The target is a minor capsid protein from Bacillaceae, possibly a single domain of it.

Target sequence: MRVMDLITFIRAEVPGQYYANKLPPTGEHVLASCASVTIHPGGTYDEWTGKREPSFQILVRGEPYGDPEAEARAYQIFSALQNRRDVQVGADSLSIIRPVGSAPFYIGADDNNQPIYSMNFNTIIRGGVL

Starting binder, a nanobody (VHH): QVQLQESGGGLVQPGGSLRLSCAASGDVSSILNMGWYRQSPGKQRELVATINPARGPYHVYSVKGRFTISRENAKNAWYLQMNSLKPEDTGVYYCHALSPGKPASWGQGTQVTVSS

Computed backbone of the complex, before any changes:
Amino acid sequence: MRVMDLITFIRAEVPGQYYANKLPPTGEHVLASCASVTIHPGGTYDEWTGKREPSFQILVRGEPYGDPEAEARAYQIFSALQNRRDVQVGADSLSIIRPVGSAPFYIGADDNNQPIYSMNFNTIIRGGVL
Amino acid sequence: QVQLQESGGGLVQPGGSLRLSCAASGDVSSILNMGWYRQSPGKQRELVATINPARGPYHVYSVKGRFTISRENAKNAWYLQMNSLKPEDTGVYYCHALSPGKPASWGQGTQVTVSS
């Protein structure tokens, strides 16, 4: 599963600014209010079925002291992704997207007082079955 | 499936008011998050306000104090009261609904034009 394909999928459900792997520094072209998506290869590869089970993390950043805004965006994304079944992400057919935990959670603010919320998902990618 | 229908858009002078309405039909019992997005000419669609039964209302900074999102549970409807309208509020306004396990639902959009 490619991170840019996952971003394309998420952005269609909940419009916004999304970046791969890191929350970039806020600047002329990068809003404080944005999100990052990181894919972690997870689980064992099942060579009998070709099934893959990657996980991914989304970090949601808000404006300085903008905790309600960041929380609201985090819950939008969480609501859009929880328990999705039979979805196409680029070339990959995902049978399920499952949340880890019951809600997004606050992990602190950065050096510019920009709040950050975290959420994690497990996925199952269908193998090359006939 | 959830179907969304907006109403209440139009042409208004700066400082004027409009009330947008979103009526939901179909499988409405699953809706967890309700909201309004807008798309200004030449820009991407952006969040304006959202309401969640567990979290209550949220408004983005640029509209806070001028716009108010509300819901009417008995009618499966939510509203955007827009006061003190500015030319920068011009755009197409879309209602948006999220249900766990399902694709996002969008209305067709309603035009709001603020010009002197």

The site is mostly helical, taking in the target's Ala12, Glu13 and a face running from Pro68 to Ala80. Loop residues Val14, Pro15 and Gln82 and strand residues Asn83 and Arg84 complete it. Numbering is sequential along each chain and follows no antibody scheme. All structures here are predictions, and every change in binding is computed from them, not measured.

The nanobody's CDR2 loop meets the helical face, and its CDR3 loop reaches from the target's Glu13 to Arg84. Framework residues Tyr37, Leu47 and Trp106 also touch the site. Each mutant is built on the running best, initially the starting binder, and compared with it.

## Mutant 1: positions 55 and 101

Arg55 to Pro in CDR2 is paired with Gly101 to Arg in CDR3. Arg55 lies against the target's Tyr75 and hydrogen-bonds to it, while Gly101 makes a backbone-to-backbone hydrogen bond with the target's Gln82. The modelled interaction gets much weaker, and no reliable binding pose emerges. Proline cannot supply arginine's reach, and a side chain at 101 may disturb the backbone pairing. Either could be responsible.

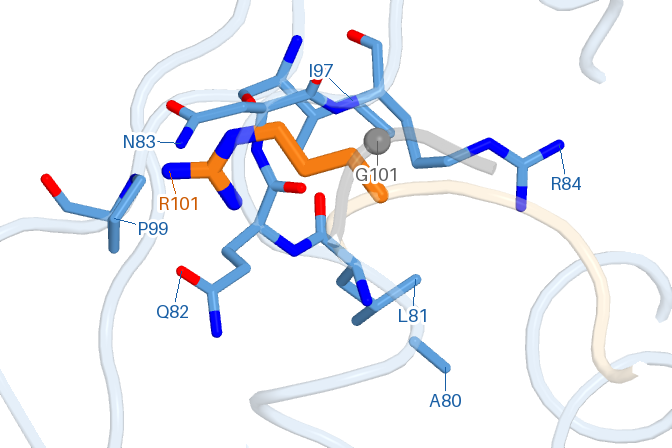
Gly101 to Arg, overlaid on the earlier pose near the target's Gln82, Asn83 and Arg84, with the old side chain gray, the new one orange and target residues blue. In every panel, a dashed line is a polar contact in that particular model; only those that persist from model to model count as bonds in the text.

## Mutant 2: positions 96 and 99

Both replacements are in CDR3: His96 to Tyr and Ser99 to Phe. His96 hydrogen-bonds to the backbone of the target's Glu13, and Ser99 only brushes its Ser79. The result is a much weaker modelled interaction with uncertain placement. Larger rings may crowd the loop or cost it the histidine's bond, though their effects cannot be separated.

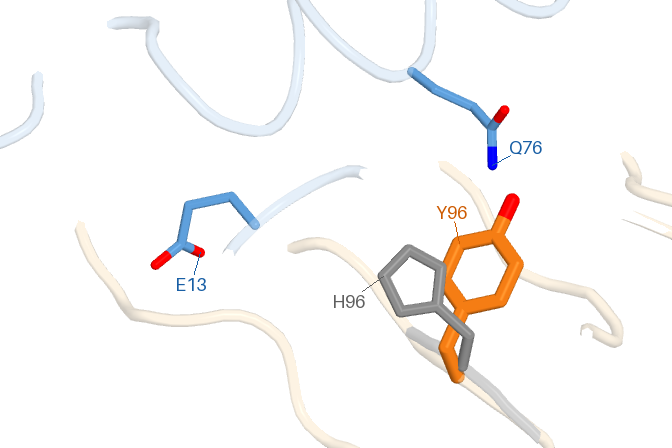
His96 to Tyr, overlaid on the earlier pose beside the target's Glu13 and Gln76.

## Mutant 3: positions 32 and 100

Leu32 to His in CDR1 comes with Pro100 to Tyr in CDR3. Leu32 grazes the target's Ser79 and Gln82, and Pro100 rests on that same Gln82. The modelled interaction weakens sharply, leaving no trustworthy pose. Proline's rigidity may help shape CDR3, but the histidine could also be the cause.

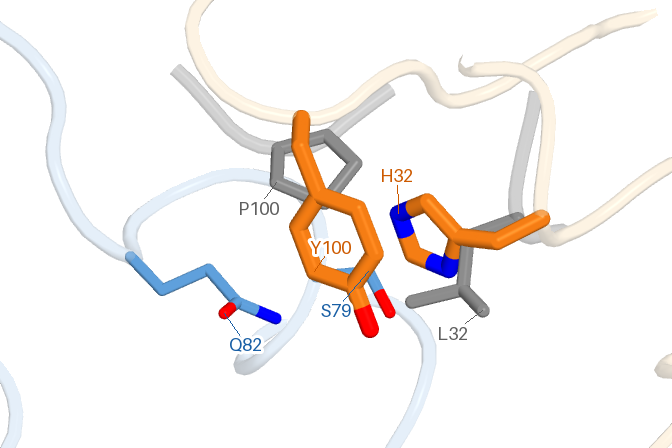
Pro100 to Tyr and Leu32 to His, overlaid on the earlier pose with the target's Ser79 and Gln82.

## Mutant 4: position 101

Gly101 to Ser adds a small side chain where the binder's backbone pairs with the target's Gln82. This alone makes the modelled interaction much weaker and the pose unreliable. The loop may need a backbone shape or a close approach that glycine allows most easily.

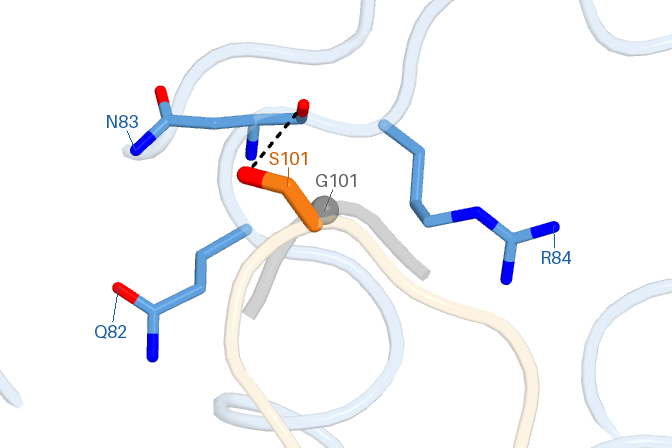
Gly101 to Ser near the target's Gln82, Asn83 and Arg84.

## Mutant 5: positions 28 and 58

The replacements are Val28 to Ile in CDR1 and Tyr58 to Phe in CDR2. Val28 has no persistent contact, whereas Tyr58 sits against the target's Pro68, Glu69 and Ala72. The modelled interaction gets much stronger, and this pair becomes the running best.

Phe58 covers the same residues, and Ile28 stays off the target. Dropping a hydroxyl may suit the nonpolar proline and alanine, but the contacts are unchanged and neither replacement can be credited alone.

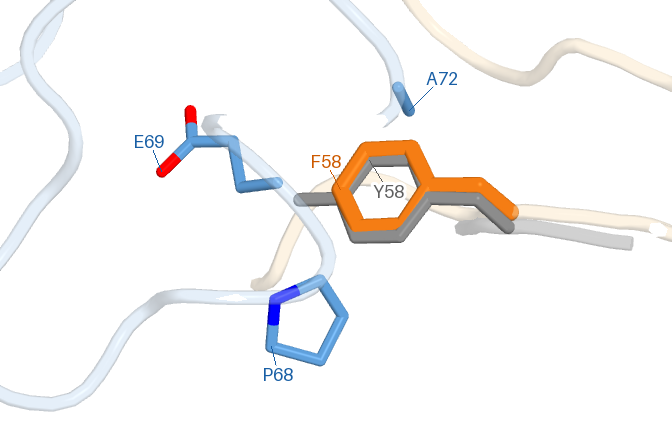
Tyr58 to Phe with the target's Pro68, Glu69 and Ala72.

## Mutant 6: position 58

Phe58 to Asp puts a short acid in place of the ring that covers the target's Pro68, Glu69 and Ala72. The modelled interaction stays about the same, and the running best keeps Phe58.

Asp58 makes no lasting contact. The binder's Tyr61 now meets the target's Pro68 and Glu69, and Leu47 meets its Gln76. Meanwhile Thr50 leaves the target's Gln76, and Arg55 stops packing on its Glu71. This rearrangement may compensate for the missing ring.

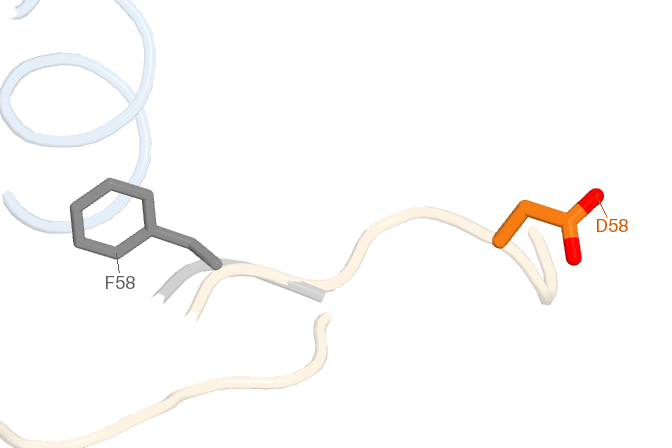
Phe58 to Asp, with the old binder overlaid on the new pose and no target residue near enough to draw.

## Mutant 7: positions 98 and 103

Leu98 to Arg and Pro103 to Leu both alter CDR3. Leu98 nestles against the target's Gln76, Ser79 and Ala80, and Pro103 against its Arg84. A much weaker modelled interaction follows, without a dependable pose. Burying a charge at 98 could be costly, as could loosening the loop at 103.

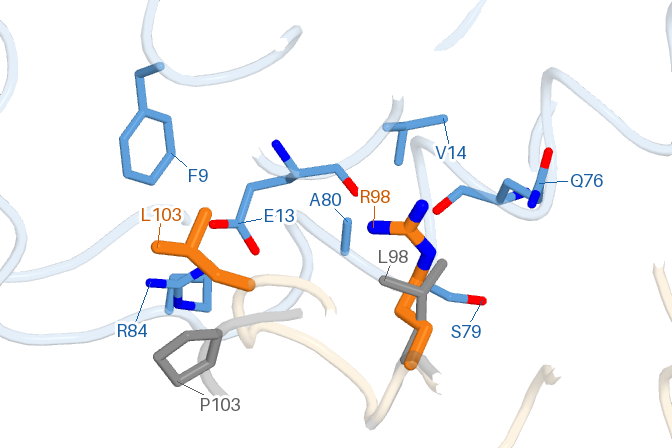
Leu98 to Arg and Pro103 to Leu, overlaid on the earlier pose near the target's Gln76, Ser79, Ala80 and Arg84.

## Mutant 8: positions 101 and 102

Gly101 to Ser is now combined with Lys102 to Arg. Gly101 holds the backbone bond to the target's Gln82, while Lys102 lightly touches its Glu13, Ala80 and Arg84. The modelled interaction gets much weaker, and the binder's placement is unresolved. Serine did this alone earlier, so little can be inferred about Arg102.

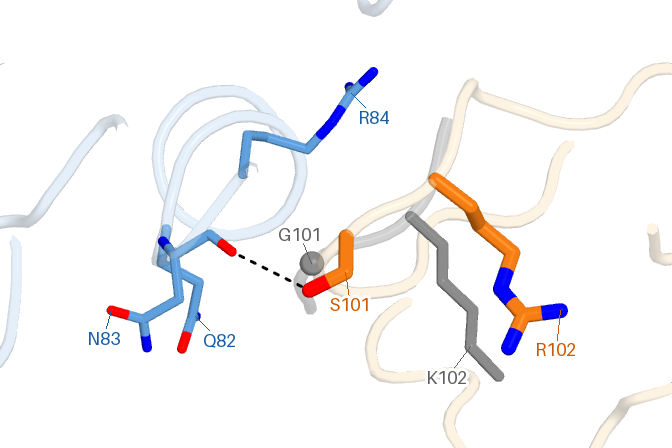
Gly101 to Ser and Lys102 to Arg by the target's Gln82, Asn83 and Arg84.

## Mutant 9: position 102

Lys102 to Tyr replaces a CDR3 residue that only skims the target's Glu13, Ala80 and Arg84. The modelled interaction becomes far weaker, with no convincing pose. Such light contacts do not explain the loss. The lysine's flexibility or its charge near the target's Glu13 may matter.

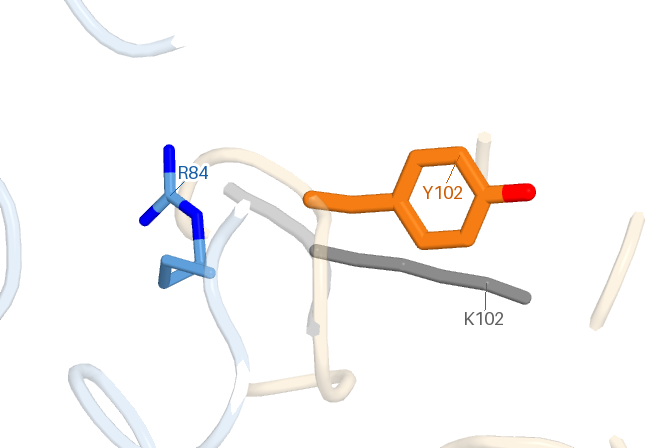
Lys102 to Tyr, overlaid on the earlier pose next to the target's Arg84.

## Mutant 10: positions 55 and 98

Arg55 to Ile accompanies Leu98 to Met. In the running best, Arg55 lies along the target's Glu71 and Tyr75 and forms a salt bridge with the glutamate. Leu98 contacts the target's Gln76, Ser79 and Ala80. Together the replacements leave the modelled interaction much weaker and the pose in doubt. Isoleucine cannot form the salt bridge, and methionine may fit less snugly than branched leucine.

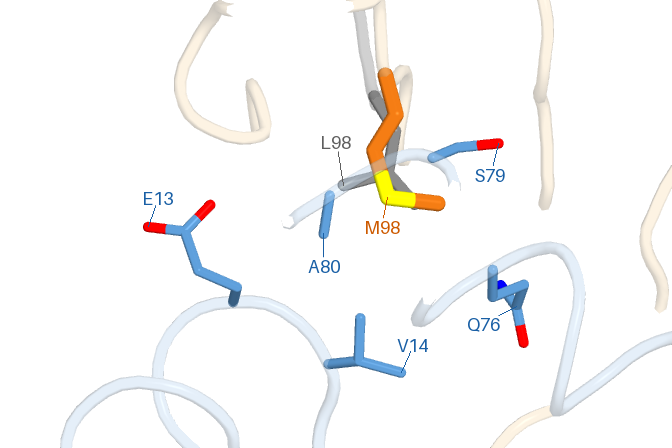
Leu98 to Met among the target's Glu13, Val14, Gln76, Ser79 and Ala80.

## Mutant 11: positions 50 and 98

Thr50 to Leu in CDR2 joins Leu98 to Gln. Both original residues touch the target's Gln76, and Leu98 also reaches its Ser79 and Ala80. The modelled interaction is much weaker, and no pose is well supported. Every replacement of Leu98 so far has gone this way, suggesting a close nonpolar fit, but each came with another change.

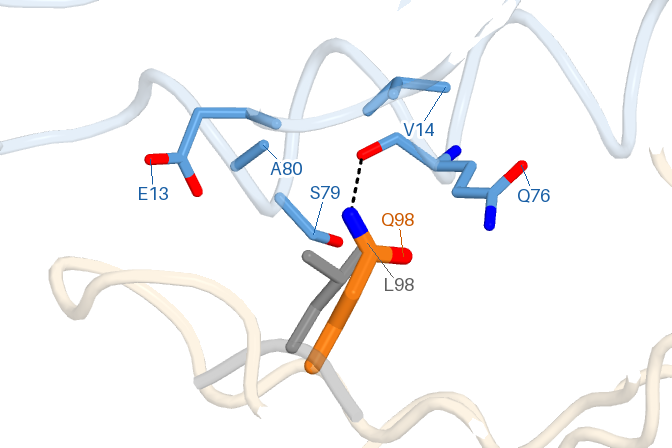
Leu98 to Gln among the target's Glu13, Val14, Gln76, Ser79 and Ala80.

## Mutant 12: position 101

Gly101 to Arg, this time alone, changes the backbone partner of the target's Gln82. The modelled interaction weakens greatly and yields no reliable pose. Repulsion from the target's Arg84 is possible, but neutral serine fares similarly, so a need for glycine is the simpler inference.

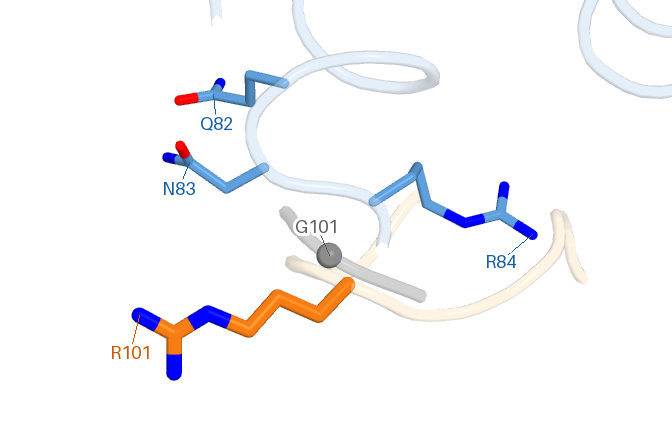
Gly101 to Arg near the target's Gln82, Asn83 and Arg84.

## Mutant 13: positions 33 and 103

Asn33 to Phe in CDR1 is made with Pro103 to Arg. Asn33 has only a glancing contact with the target's Gln76, and Pro103 leans on its Arg84. The modelled interaction gets weaker.

Phe33 spreads over the target's Tyr75, Gln76 and Ser79, while the binder's Leu98 loses contact with that serine. Arg103 brings a positive charge close to the target's Arg84. Repulsion there, or crowding of Leu98, may outweigh the added packing.

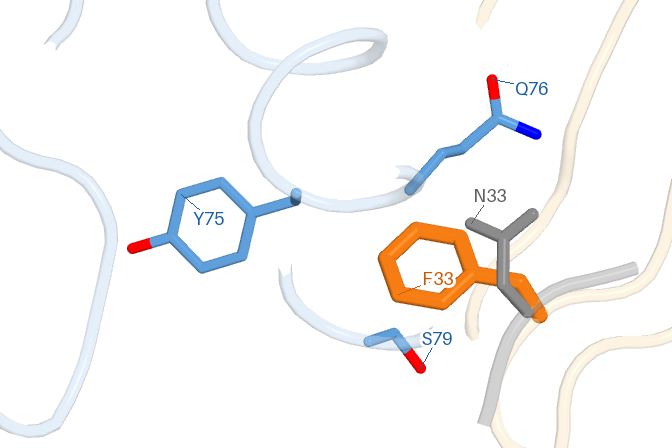
Asn33 to Phe with the target's Tyr75, Gln76 and Ser79.

## Mutant 14: position 32

Leu32 to Asn changes a CDR1 side chain that just reaches the target's Ser79 and Gln82. The modelled interaction gets stronger, and Asn32 enters the running best.

Asn32 hydrogen-bonds to the target's Ser79, although the binder's Thr50 loses its packing on the target's Gln76. A small amide probably suits this polar edge better than a loosely placed leucine.

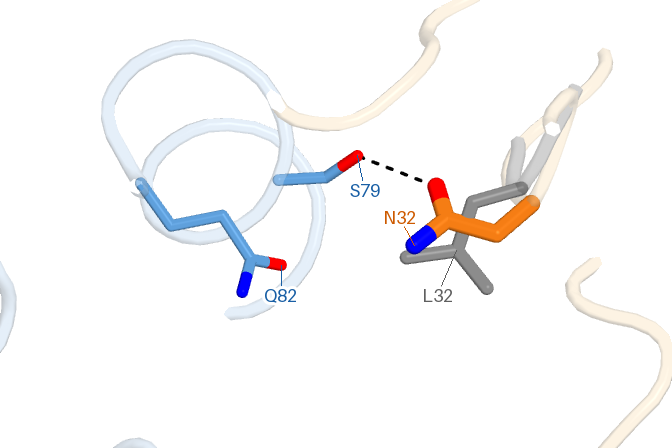
Leu32 to Asn beside the target's Ser79 and Gln82.

## Mutant 15: positions 30 and 53

Ser30 to Gly in CDR1 is paired with Pro53 to Leu in CDR2. Neither original residue keeps a contact with the target. A stronger modelled interaction results, and both replacements are carried forward.

The new residues also stay clear of the target, and the binder's Arg55 loses packing against the target's Glu71. Contacts do not explain the gain, which may come from altered loop shape or flexibility.

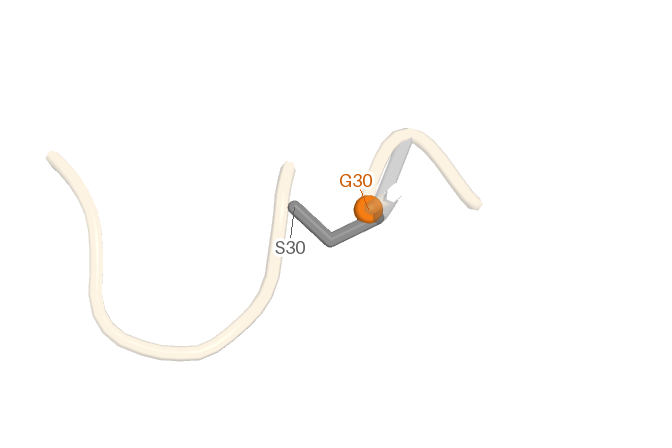
Ser30 to Gly, with no target residue near enough to draw.

## Mutant 16: position 52

Asn52 to Thr replaces a CDR2 residue resting on the target's Tyr75. The modelled interaction gets weaker, so Asn52 stays. Thr52 still touches the tyrosine, and the binder's Arg55 even gains a hydrogen bond to it. The contacts leave the loss unexplained, though threonine's branching may suit the loop less well.

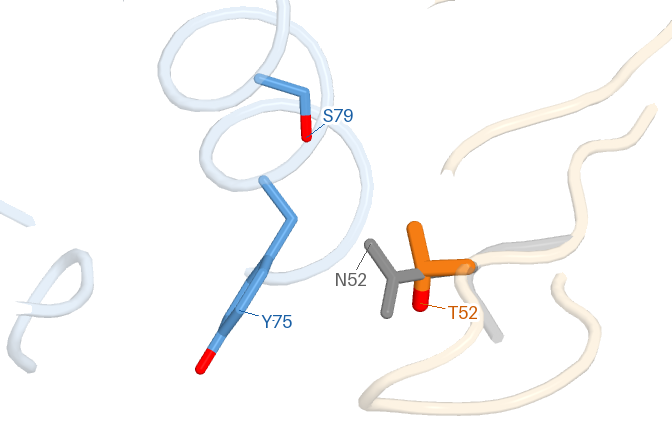
Asn52 to Thr near the target's Tyr75 and Ser79.

## Mutant 17: positions 30 and 58

Gly30 to Ser and Phe58 to Tyr restore residues from the starting binder. Gly30 is off the interface, while Phe58 covers the target's Pro68, Glu69 and Ala72. The modelled interaction gets much weaker, and the pose becomes uncertain. This agrees with the earlier gains, but again neither position is isolated.

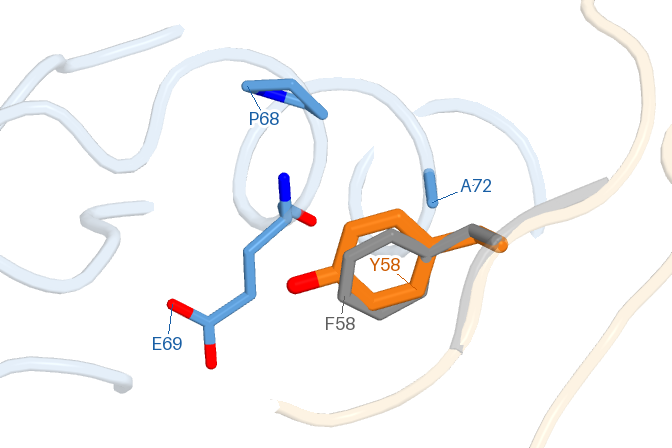
Phe58 to Tyr, overlaid on the earlier pose with the target's Pro68, Glu69 and Ala72.

## Mutant 18: position 58

Phe58 to Val shrinks the nonpolar group against the target's Pro68, Glu69 and Ala72. The modelled interaction weakens, and Phe58 is retained.

Val58 touches the same residues. The binder's Val60 now reaches the target's Glu69, and Asn33 hydrogen-bonds to its Ser79. Valine may cover the patch less fully, yet aspartate left it altogether at no clear cost in an earlier design. The outcome probably also depends on how neighbouring residues adjust.

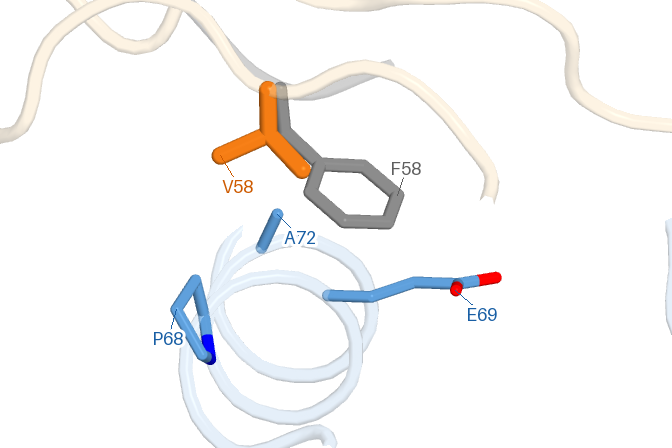
Phe58 to Val with the target's Pro68, Glu69 and Ala72.

## The resulting design

The overall best is mutant 15, carrying Val28 to Ile, Ser30 to Gly, Leu32 to Asn, Pro53 to Leu and Tyr58 to Phe. Its modelled interaction is much stronger than the starting binder's, and its interface is predicted with confidence.

Final sequence: QVQLQESGGGLVQPGGSLRLSCAASGDISGINNMGWYRQSPGKQRELVATINLARGPFHVYSVKGRFTISRENAKNAWYLQMNSLKPEDTGVYYCHALSPGKPASWGQGTQVTVSS

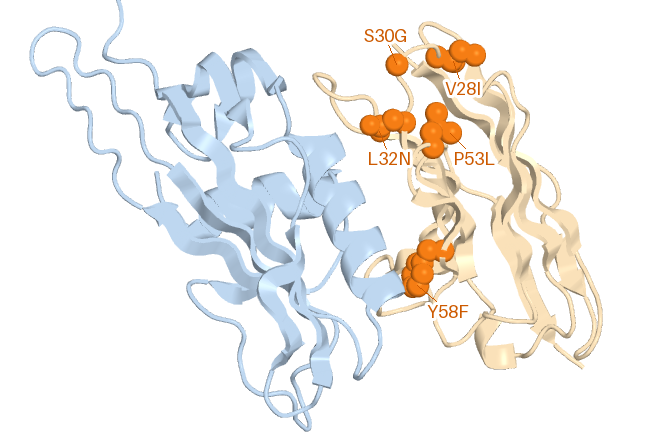
The whole final complex, with the target pale blue, the binder pale orange and side chains that differ from the start as orange spheres.

## What the target wants from a binder

The predictions favor leaving CDR3 intact, although many of its replacements were tried only in pairs. His96 and the backbone of Ala104 hydrogen-bond to the target's Glu13, and nonpolar Leu98 fits against its Gln76, Ser79 and Ala80. Pro100 and Pro103 rest on the target's Gln82 and Arg84. The clearest preference is for glycine at 101, whose backbone pairs with that Gln82.

Along the helical face, the predictions favor a small hydrogen-bonding amide at 32 for the target's Ser79 and asparagine at 52 against its Tyr75. Long, positive Arg55 reaches the target's Glu71. Phenylalanine at 58 suits the target's Pro68, Glu69 and Ala72, though aspartate did about as well with rearranged contacts. Ile28, Gly30 and Leu53 arrived in favorable pairs, with their individual roles unknown.

The framework contacts were never varied. Tyr37 and Trp106 lay aromatic rings on the target's Pro15, Tyr37 also hydrogen-bonds to its Gln76, and Leu47 meets its Arg73.

The predictions argue against serine or arginine at 101, tyrosine at 102, threonine at 52 and valine at 58. Less firmly, they discourage replacing Leu98 or Arg55, removing the CDR3 prolines, or placing a positive charge at 103 beside the target's Arg84.